User: The target is ribosome-binding factor A from a Chloroflexota bacterium.

Target sequence: MARSTRPFTAREAGSVDRMRRVNDLLRDTIAEVVSRELKDPRLELALLSVTEVRASRDLRNATVFISAMTAPDSSPEEQSRVGQEAIDALTRAAPFIHRTIRRRLHMKRIPWPSFELDSRIAGSADIQERIRALSESQPSS

Starting nanobody, numbered sequentially: QLQLVESGGGLVQAGGSMRLSCAASRNVDLGPMGWHRQAPGKQRELVAKIVGSITTYADSVKGRFTISRDNTKNTVYLQMNSLKVEDTAVYYCAFFDRDDPDPYWGQGTQVTVSS

The predicted pose of the binder on its target:
């Protein structure tokens, strides 16, 4: 199966391979921390998947993509609400997640995690717009 | 392509036991898996989940339900003991594949607990 990606120079290919390995390691480690270490009530009874991690090349920041389980017949409003609650809880836990990853990994720097819903979820454009609207209207900011 | 096949549901007297099974139709790495239920007129709720070796349960089923996984068969089980009438629901297994952001759901199996 051919992928629609540009060919890379040898140097670029090496850098992409390194970042791919870093992203996979971070994904696996963050998923373990979220499943084993967090006691947040909003997360304890949620079925979540860490689907992808995209760390910056300098390893200062990483975007962590999350999928949150909702029933297939859930309204877009309910899907948005469940997703945003998961993201809020994970964001509050970011210092703990970062500290825990730091203890487990031998990396030059451990990036700070920022959590987002995975846009590849069915109906994602409409859901993303509704999530953005909910985030702008949250009273706790 | 991937299908989840639930089995084990049916009618049982209160106080009885029942075991549900959920098998993936092909070999894949199994990510987080869970059992959800939907009682009439209510929203679907998670009752048990397993991620790696870690299990978590809703308070309403703790001590009565046990989730387990057989990685060699890509199958997860829900052992339900001391069943109550309020456990009556359609039970769904759910699963995240590591590389797929969309979850997979089974078709559901009815569990009916009668007095």
């Amino acid at each position: 199966m051919a992928r629609s990606t540009r060919p890379f120079t040898a140097r670029e290919a090496g850098s992409v391979d390194r970042m791919r390995r870093v992203n996979d390691l971070l994904r696996d480690t963050i998923a373990e921390v979220v499943s084993r270490e967090l006691k947040d009530p909003r997360l304890e009874l949620a079925l979540l998947s860490v689907t992808e991690v995209r760390a910056s090349r300098d390893l200062r920041n990483a975007t962590v993509f999350i999928s949150a389980m909702t029933a297939p017949d859930s309204s877009p409003e309910e899907q948005s609400r469940v997703g945003q609650e998961a993201i809020d809880a994970l964001t509050r836990a970011a210092p703990f997640i970062h500290r825990t990853i730091r203890r487990r990994l031998h990396m030059k720097r451990i990036p700070w995690p920022s959590f987002e819903l995975d846009s590849r979820i069915a109906g994602s454009a409409d859901i993303q717009e509704r999530i953005r609207a909910l985030s702008e209207s949250q009273p706790s900011s | 392509q991937l299908q989840l096949v639930e089995s084990g549901g049916g009618l049982v007297q209160a106080g009885g036991s029942m075991r549900l099974s959920c098998a993936a139709s092909r070999n894949v790495d199994l990510g987080p898996m869970g059992w959800h239920r939907q009682a009439p007129g209510k929203q679907r709720e998670l009752v048990a989940k397993i991620v790696g070796s870690i299990t978590t349960y809703a308070d309403s089923v703790k001590g009565r339900f046990t989730i387990s996984r057989d990685n060699t068969k890509n199958t997860v089980y829900l052992q339900m003991n001391s069943l109550k009438v309020e456990d009556t629901a359609v039970y769904y297994c759910a699963f995240f594949d590591r590389d797929d952001p969309d979850p997979y759901w089974g078709q559901g199996t009815q569990v009916t607990v009668s007095s």

Reply: All structures and effects here come from computational prediction, and no binding has been measured.

User: What happens with valine in place of Thr56 and phenylalanine in place of Tyr57, in the binder's CDR2?

Reply: Thr56 rests against target Glu44, and Tyr57 grazes target Leu45. Predicted binding is much weaker, and the variant has no reliable placement. Each mutation removes a hydroxyl, which may matter, but their effects cannot be separated.

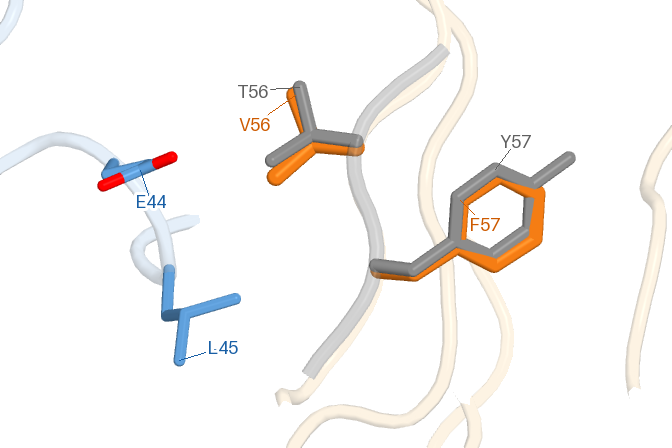
Valine in place of Thr56 and phenylalanine in place of Tyr57, overlaid on the parent pose near target Glu44 and Leu45, with old side chains gray, new ones orange and target residues blue. In every panel, a dashed line is a polar contact in that particular model; the discussion ignores those that don't recur across predictions.

User: And glutamine in place of Gly34 in CDR1, with tyrosine in place of Pro101 in CDR3?

Reply: Gly34 brushes target Leu47. Pro101 touches target Asp118 and Arg120, and its backbone hydrogen-bonds to target Ser67. This variant is predicted to bind far worse. Its position is uncertain, but either larger side chain might crowd its surroundings.

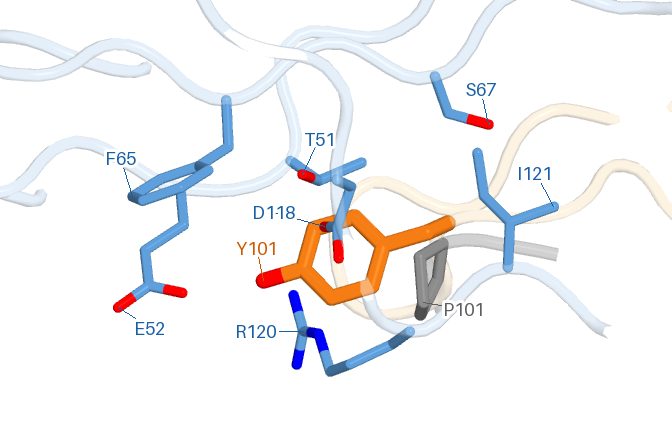
Tyrosine in place of Pro101, overlaid near target Ser67, Asp118 and Arg120.

User: What about serine in place of Gly34, with glycine in place of Asp102 in CDR3?

Reply: Gly34 lies beside target Leu47, while Asp102 hydrogen-bonds to the backbone of target Ala122. The predicted effect is strongly negative, with no convincing complex. Glycine cannot supply that side-chain bond and may loosen the loop, though serine could also be responsible.

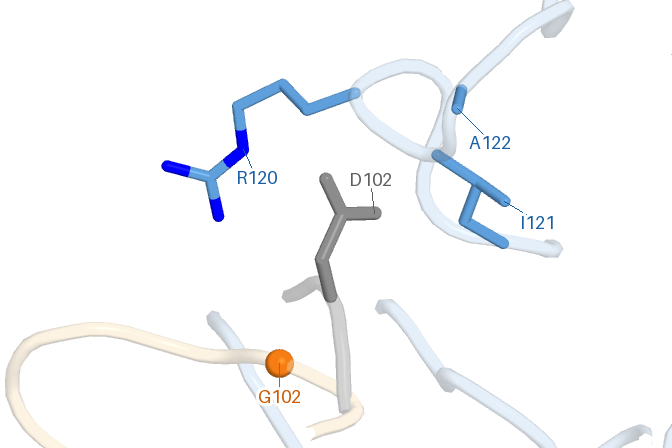
Glycine in place of Asp102, overlaid near target Arg120, Ile121 and Ala122.

User: The next step puts tryptophan in place of both Tyr57 and Phe96.

Reply: Tyr57 hardly reaches target Leu45, but Phe96 in CDR3 covers target Leu47, Leu48, Ser49, Ser67, Ala68 and Met69. The pair is predicted to weaken binding greatly, leaving the pose unresolved. Tryptophan may be too large for the patch under position 96, although neither mutation is tested alone.

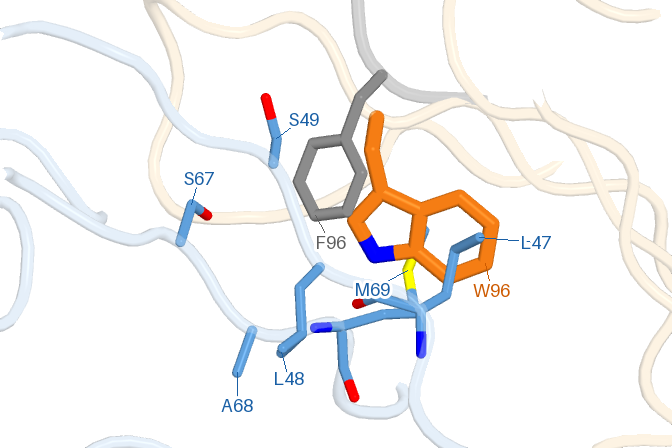
Tryptophan in place of Phe96, overlaid near target Leu47, Ser49 and Met69.

User: How about valine in place of Gly34 and isoleucine in place of Asp102?

Reply: The old residues again supply a light touch on target Leu47 and a hydrogen bond to target Ala122. Predicted binding is weaker, and no dependable contacts emerge. Added bulk at 34 or loss of the polar group at 102 could account for it.

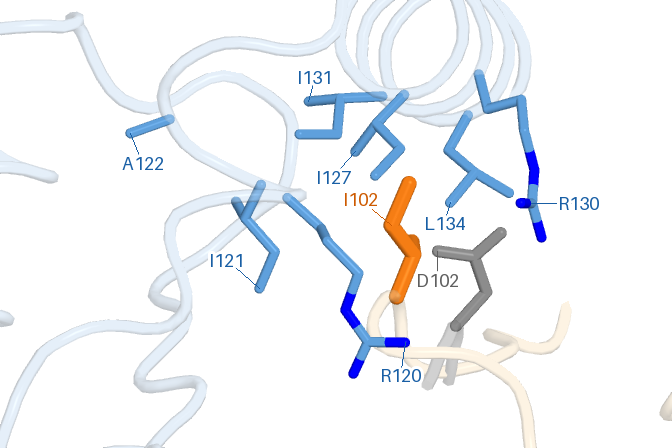
Isoleucine in place of Asp102, with target Ala122, Ile127 and Ile131.

User: What follows from serine in place of Asp97 and threonine in place of Asp100, both in CDR3?

Reply: Neither aspartate has a lasting contact with the target. The predicted effect is strongly positive, and this becomes the parent sequence. Ser97 still has no consistent partner, and Thr100 only skims target Thr51, so contacts do not explain the gain. Removing two negative charges from an acidic loop may reduce repulsion within it.

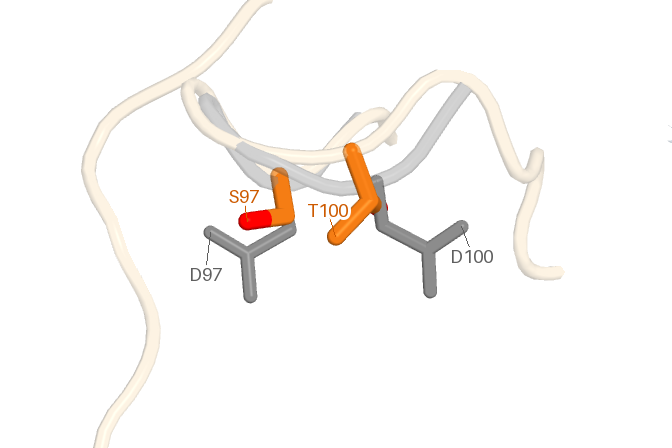
Serine in place of Asp97 and threonine in place of Asp100, with no target residue close enough to draw.

User: On that parent, what about tryptophan in place of both Pro32 in CDR1 and Asp99 in CDR3?

Reply: Here Pro32 sits against target Leu47 and Ser49, while Asp99 has no persistent partner. The variant is predicted to bind much worse and cannot be placed reliably. A bulky ring may not fit where proline does, or either mutation may reshape its loop.

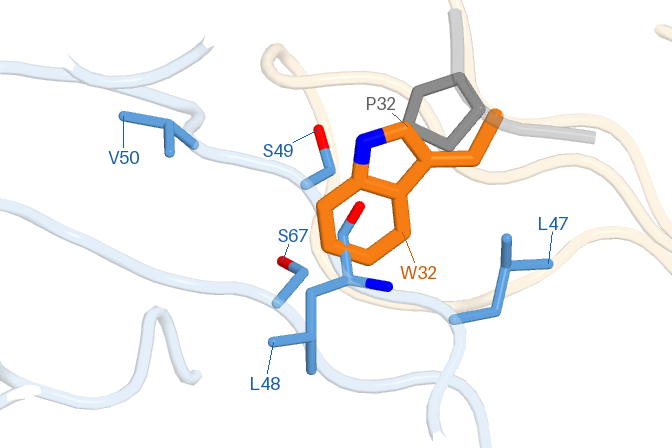
Tryptophan in place of Pro32, overlaid near target Leu47, Ser49 and Val50.

User: And tryptophan in place of Pro32 with glutamate in place of Pro101?

Reply: Pro32 meets the same patch, and Pro101 contacts target Ser67, Asp118 and Arg120. Predicted binding is far weaker, again without a settled pose. Tryptophan at 32 is common to this step and the previous one, making it a suspect without isolating it.

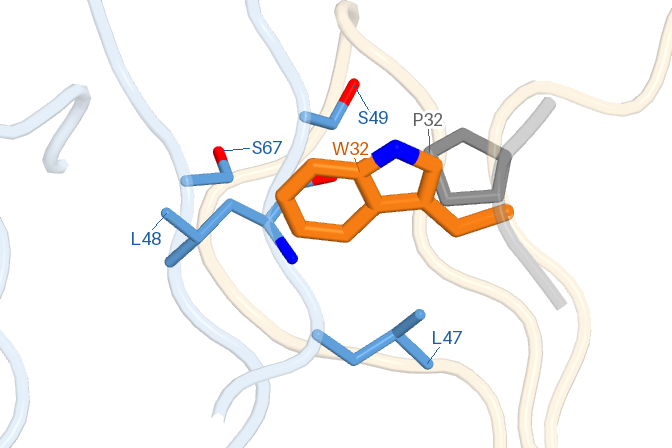
Tryptophan in place of Pro32, overlaid near target Leu47, Ser49 and Ser67.

User: What does leucine in place of Phe96 do alone?

Reply: The ring spans target Leu47 to Ser49 and Ser67 to Met69. Leucine is predicted to strengthen binding and joins the parent sequence. It keeps those contacts except Ser67, while the backbones of binder Ser97 and Asp99 gain hydrogen bonds to target Ser49 and Arg120, respectively. A smaller hydrophobic side chain may let the loop settle closer.

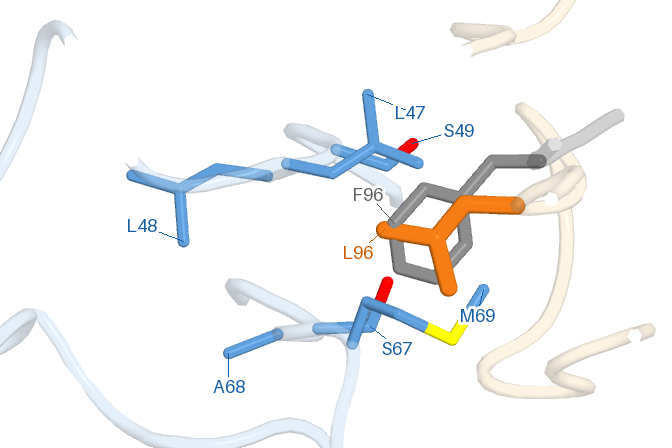
Leucine in place of Phe96, with target Leu47, Ser49 and Met69.

User: And isoleucine in place of Leu96?

Reply: Leucine lies against target Leu47, Leu48, Ser49, Ala68 and Met69. The predicted effect is strongly negative, so leucine stays. Isoleucine trades target Ala68 for Ser67. Binder Asp99 loses its bond to target Arg120 and binder Ile54 leaves target Ser35, although framework Arg44 reaches target Ala71. Since the isomers are equal in size, branching next to the backbone probably fits poorly here.

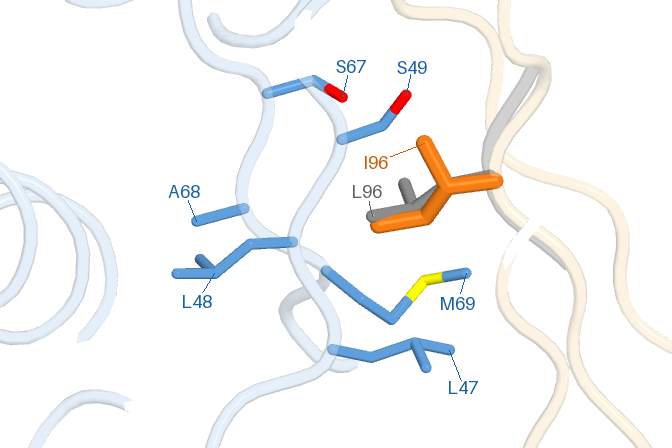
Isoleucine in place of Leu96, with target Leu47, Ser67 and Ala68.

User: What about lysine in place of Thr56 and glycine in place of Pro101?

Reply: Thr56 touches target Glu44, and Pro101 leans on target Asp118 and Arg120. This variant is predicted to bind better and becomes the parent sequence. Lys56 forms a salt bridge with Glu44, despite the like charge of target Lys39 nearby. The backbones of binder Gly101 and Leu96 hydrogen-bond to target Ser67 and Ser49, respectively, while binder Pro32 loses target Ser49 and binder Asp99 loses its bond to Arg120. Charge pairing, a more flexible loop or both may contribute.

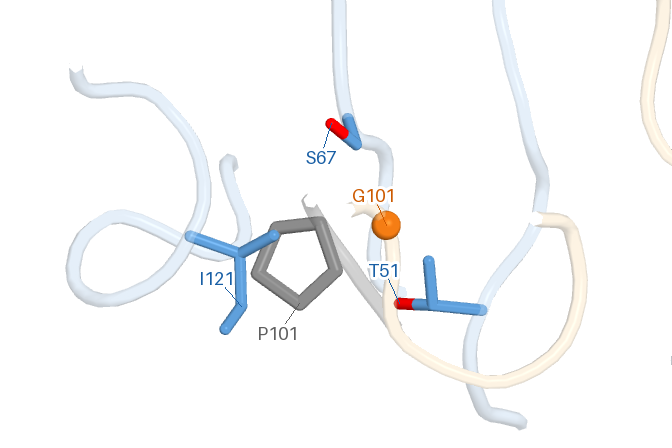
Glycine in place of Pro101, with the old binder overlaid on the new pose near target Thr51, Ser67 and Ile121.

User: How does valine in place of Pro32 fare?

Reply: Proline now contacts only target Leu47. With valine, predicted binding is weaker. It touches both Leu47 and target Ser49, but binder Leu96 loses its backbone bond to Ser49. Proline's compact, rigid ring may help the neighboring loops sit well.

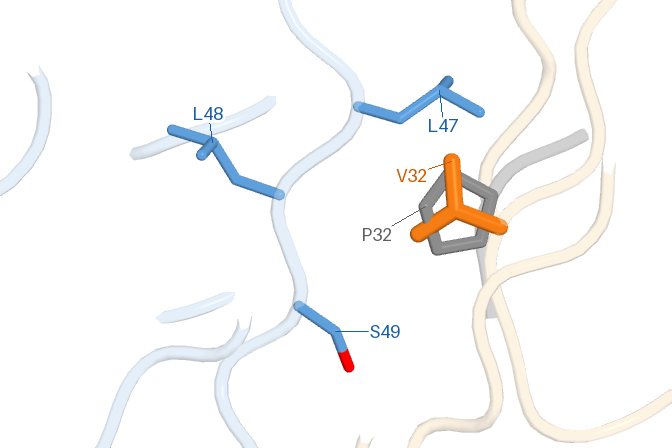
Valine in place of Pro32, with target Leu47, Leu48 and Ser49.

User: And valine in place of Ile54, in CDR2?

Reply: Ile54 rests on Ser35 and Arg36 in a target helix. Predicted binding is about the same, and the parent sequence is kept. Valine retains only Arg36, to which binder Ser53 gains a hydrogen bond, perhaps offsetting the lost packing.

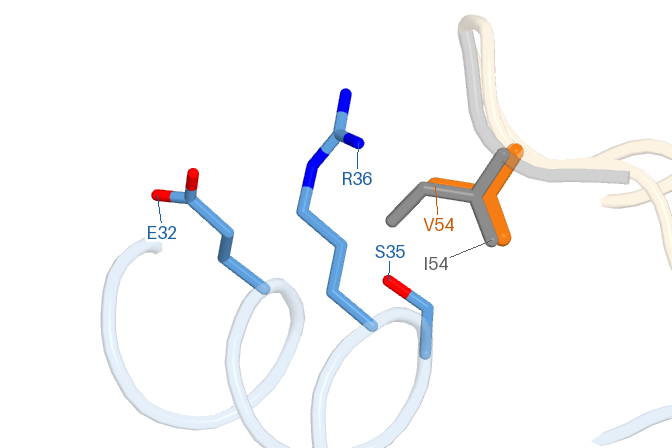
Valine in place of Ile54, with target Glu32, Ser35 and Arg36.

User: What about glutamate in place of Gly34 and tryptophan in place of Ile54?

Reply: Gly34 just reaches target Leu47, and Ile54 meets target Ser35 and Arg36. Together the mutations are predicted to weaken binding sharply, with no trustworthy pose. A charge beside leucine or a large ring against the helix could be the cause.

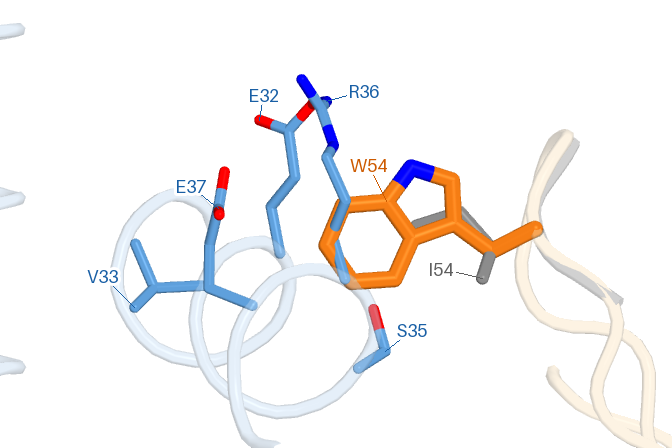
Tryptophan in place of Ile54, overlaid near target Glu32, Ser35 and Arg36.

User: And phenylalanine in place of Ala94 with tryptophan in place of Gly101, both in CDR3?

Reply: Ala94 lightly touches target Leu47 and Met69, and the Gly101 backbone bonds to target Ser67. The predicted effect is strongly negative, so neither is kept. The arrangement is uncertain, but one or both sites may lack room for an aromatic ring.

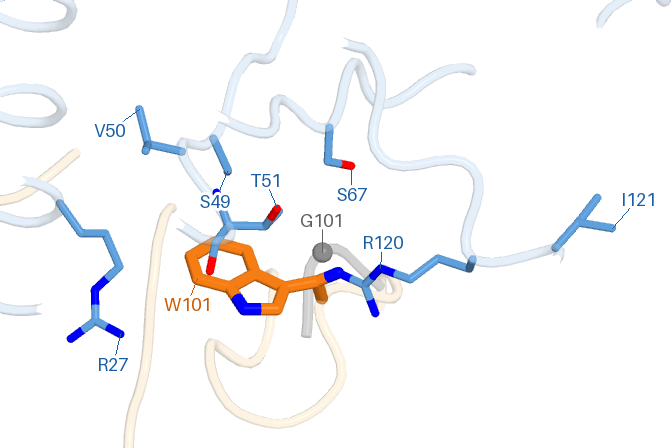
Tryptophan in place of Gly101, with target Thr51, Ser67 and Arg120.

User: Which design is best overall?

Reply: It has lysine in place of Thr56, leucine in place of Phe96, serine in place of Asp97, threonine in place of Asp100 and glycine in place of Pro101. It is predicted to bind far better than the start, with a confidently modelled interface.

Its sequence: QLQLVESGGGLVQAGGSMRLSCAASRNVDLGPMGWHRQAPGKQRELVAKIVGSITKYADSVKGRFTISRDNTKNTVYLQMNSLKVEDTAVYYCAFLSRDTGDPYWGQGTQVTVSS

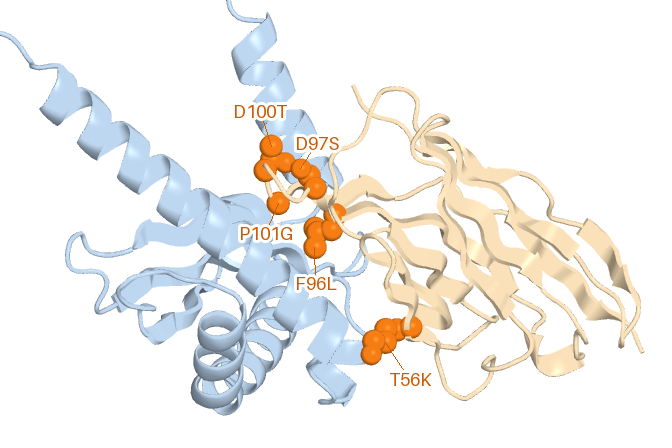
The whole final complex, with the target pale blue, the binder pale orange and side chains that differ from the start as orange spheres.

User: What does this target want from a binder?

Reply: The predictions favor compact hydrophobic packing around target Leu47 and Met69. Leucine suits binder position 96, supported by Pro32, Pro103 and framework Trp105. Hydrogen bonds surround this core: the CDR3 backbone pairs with target Ser49 and Ser67, and binder Lys49 reaches the backbone of target Leu43, Glu44 and Ala46.

They also favor a less acidic CDR3, with small polar residues at 97 and 100, and charges where partners exist. Binder Lys56, Arg98 and Asp99 pair with target Glu44, Asp28 and Arg27, respectively, although Lys56 is assessed only together with Gly101. Either isoleucine or valine serves at binder position 54.

In the binder, the predictions argue against isoleucine at 96 and replacing Pro32. Any side chain at 34, loss of Asp102, tryptophan at 96 and large residues at 54, 94 or 101 also look unfavorable, though that evidence comes only from paired mutations.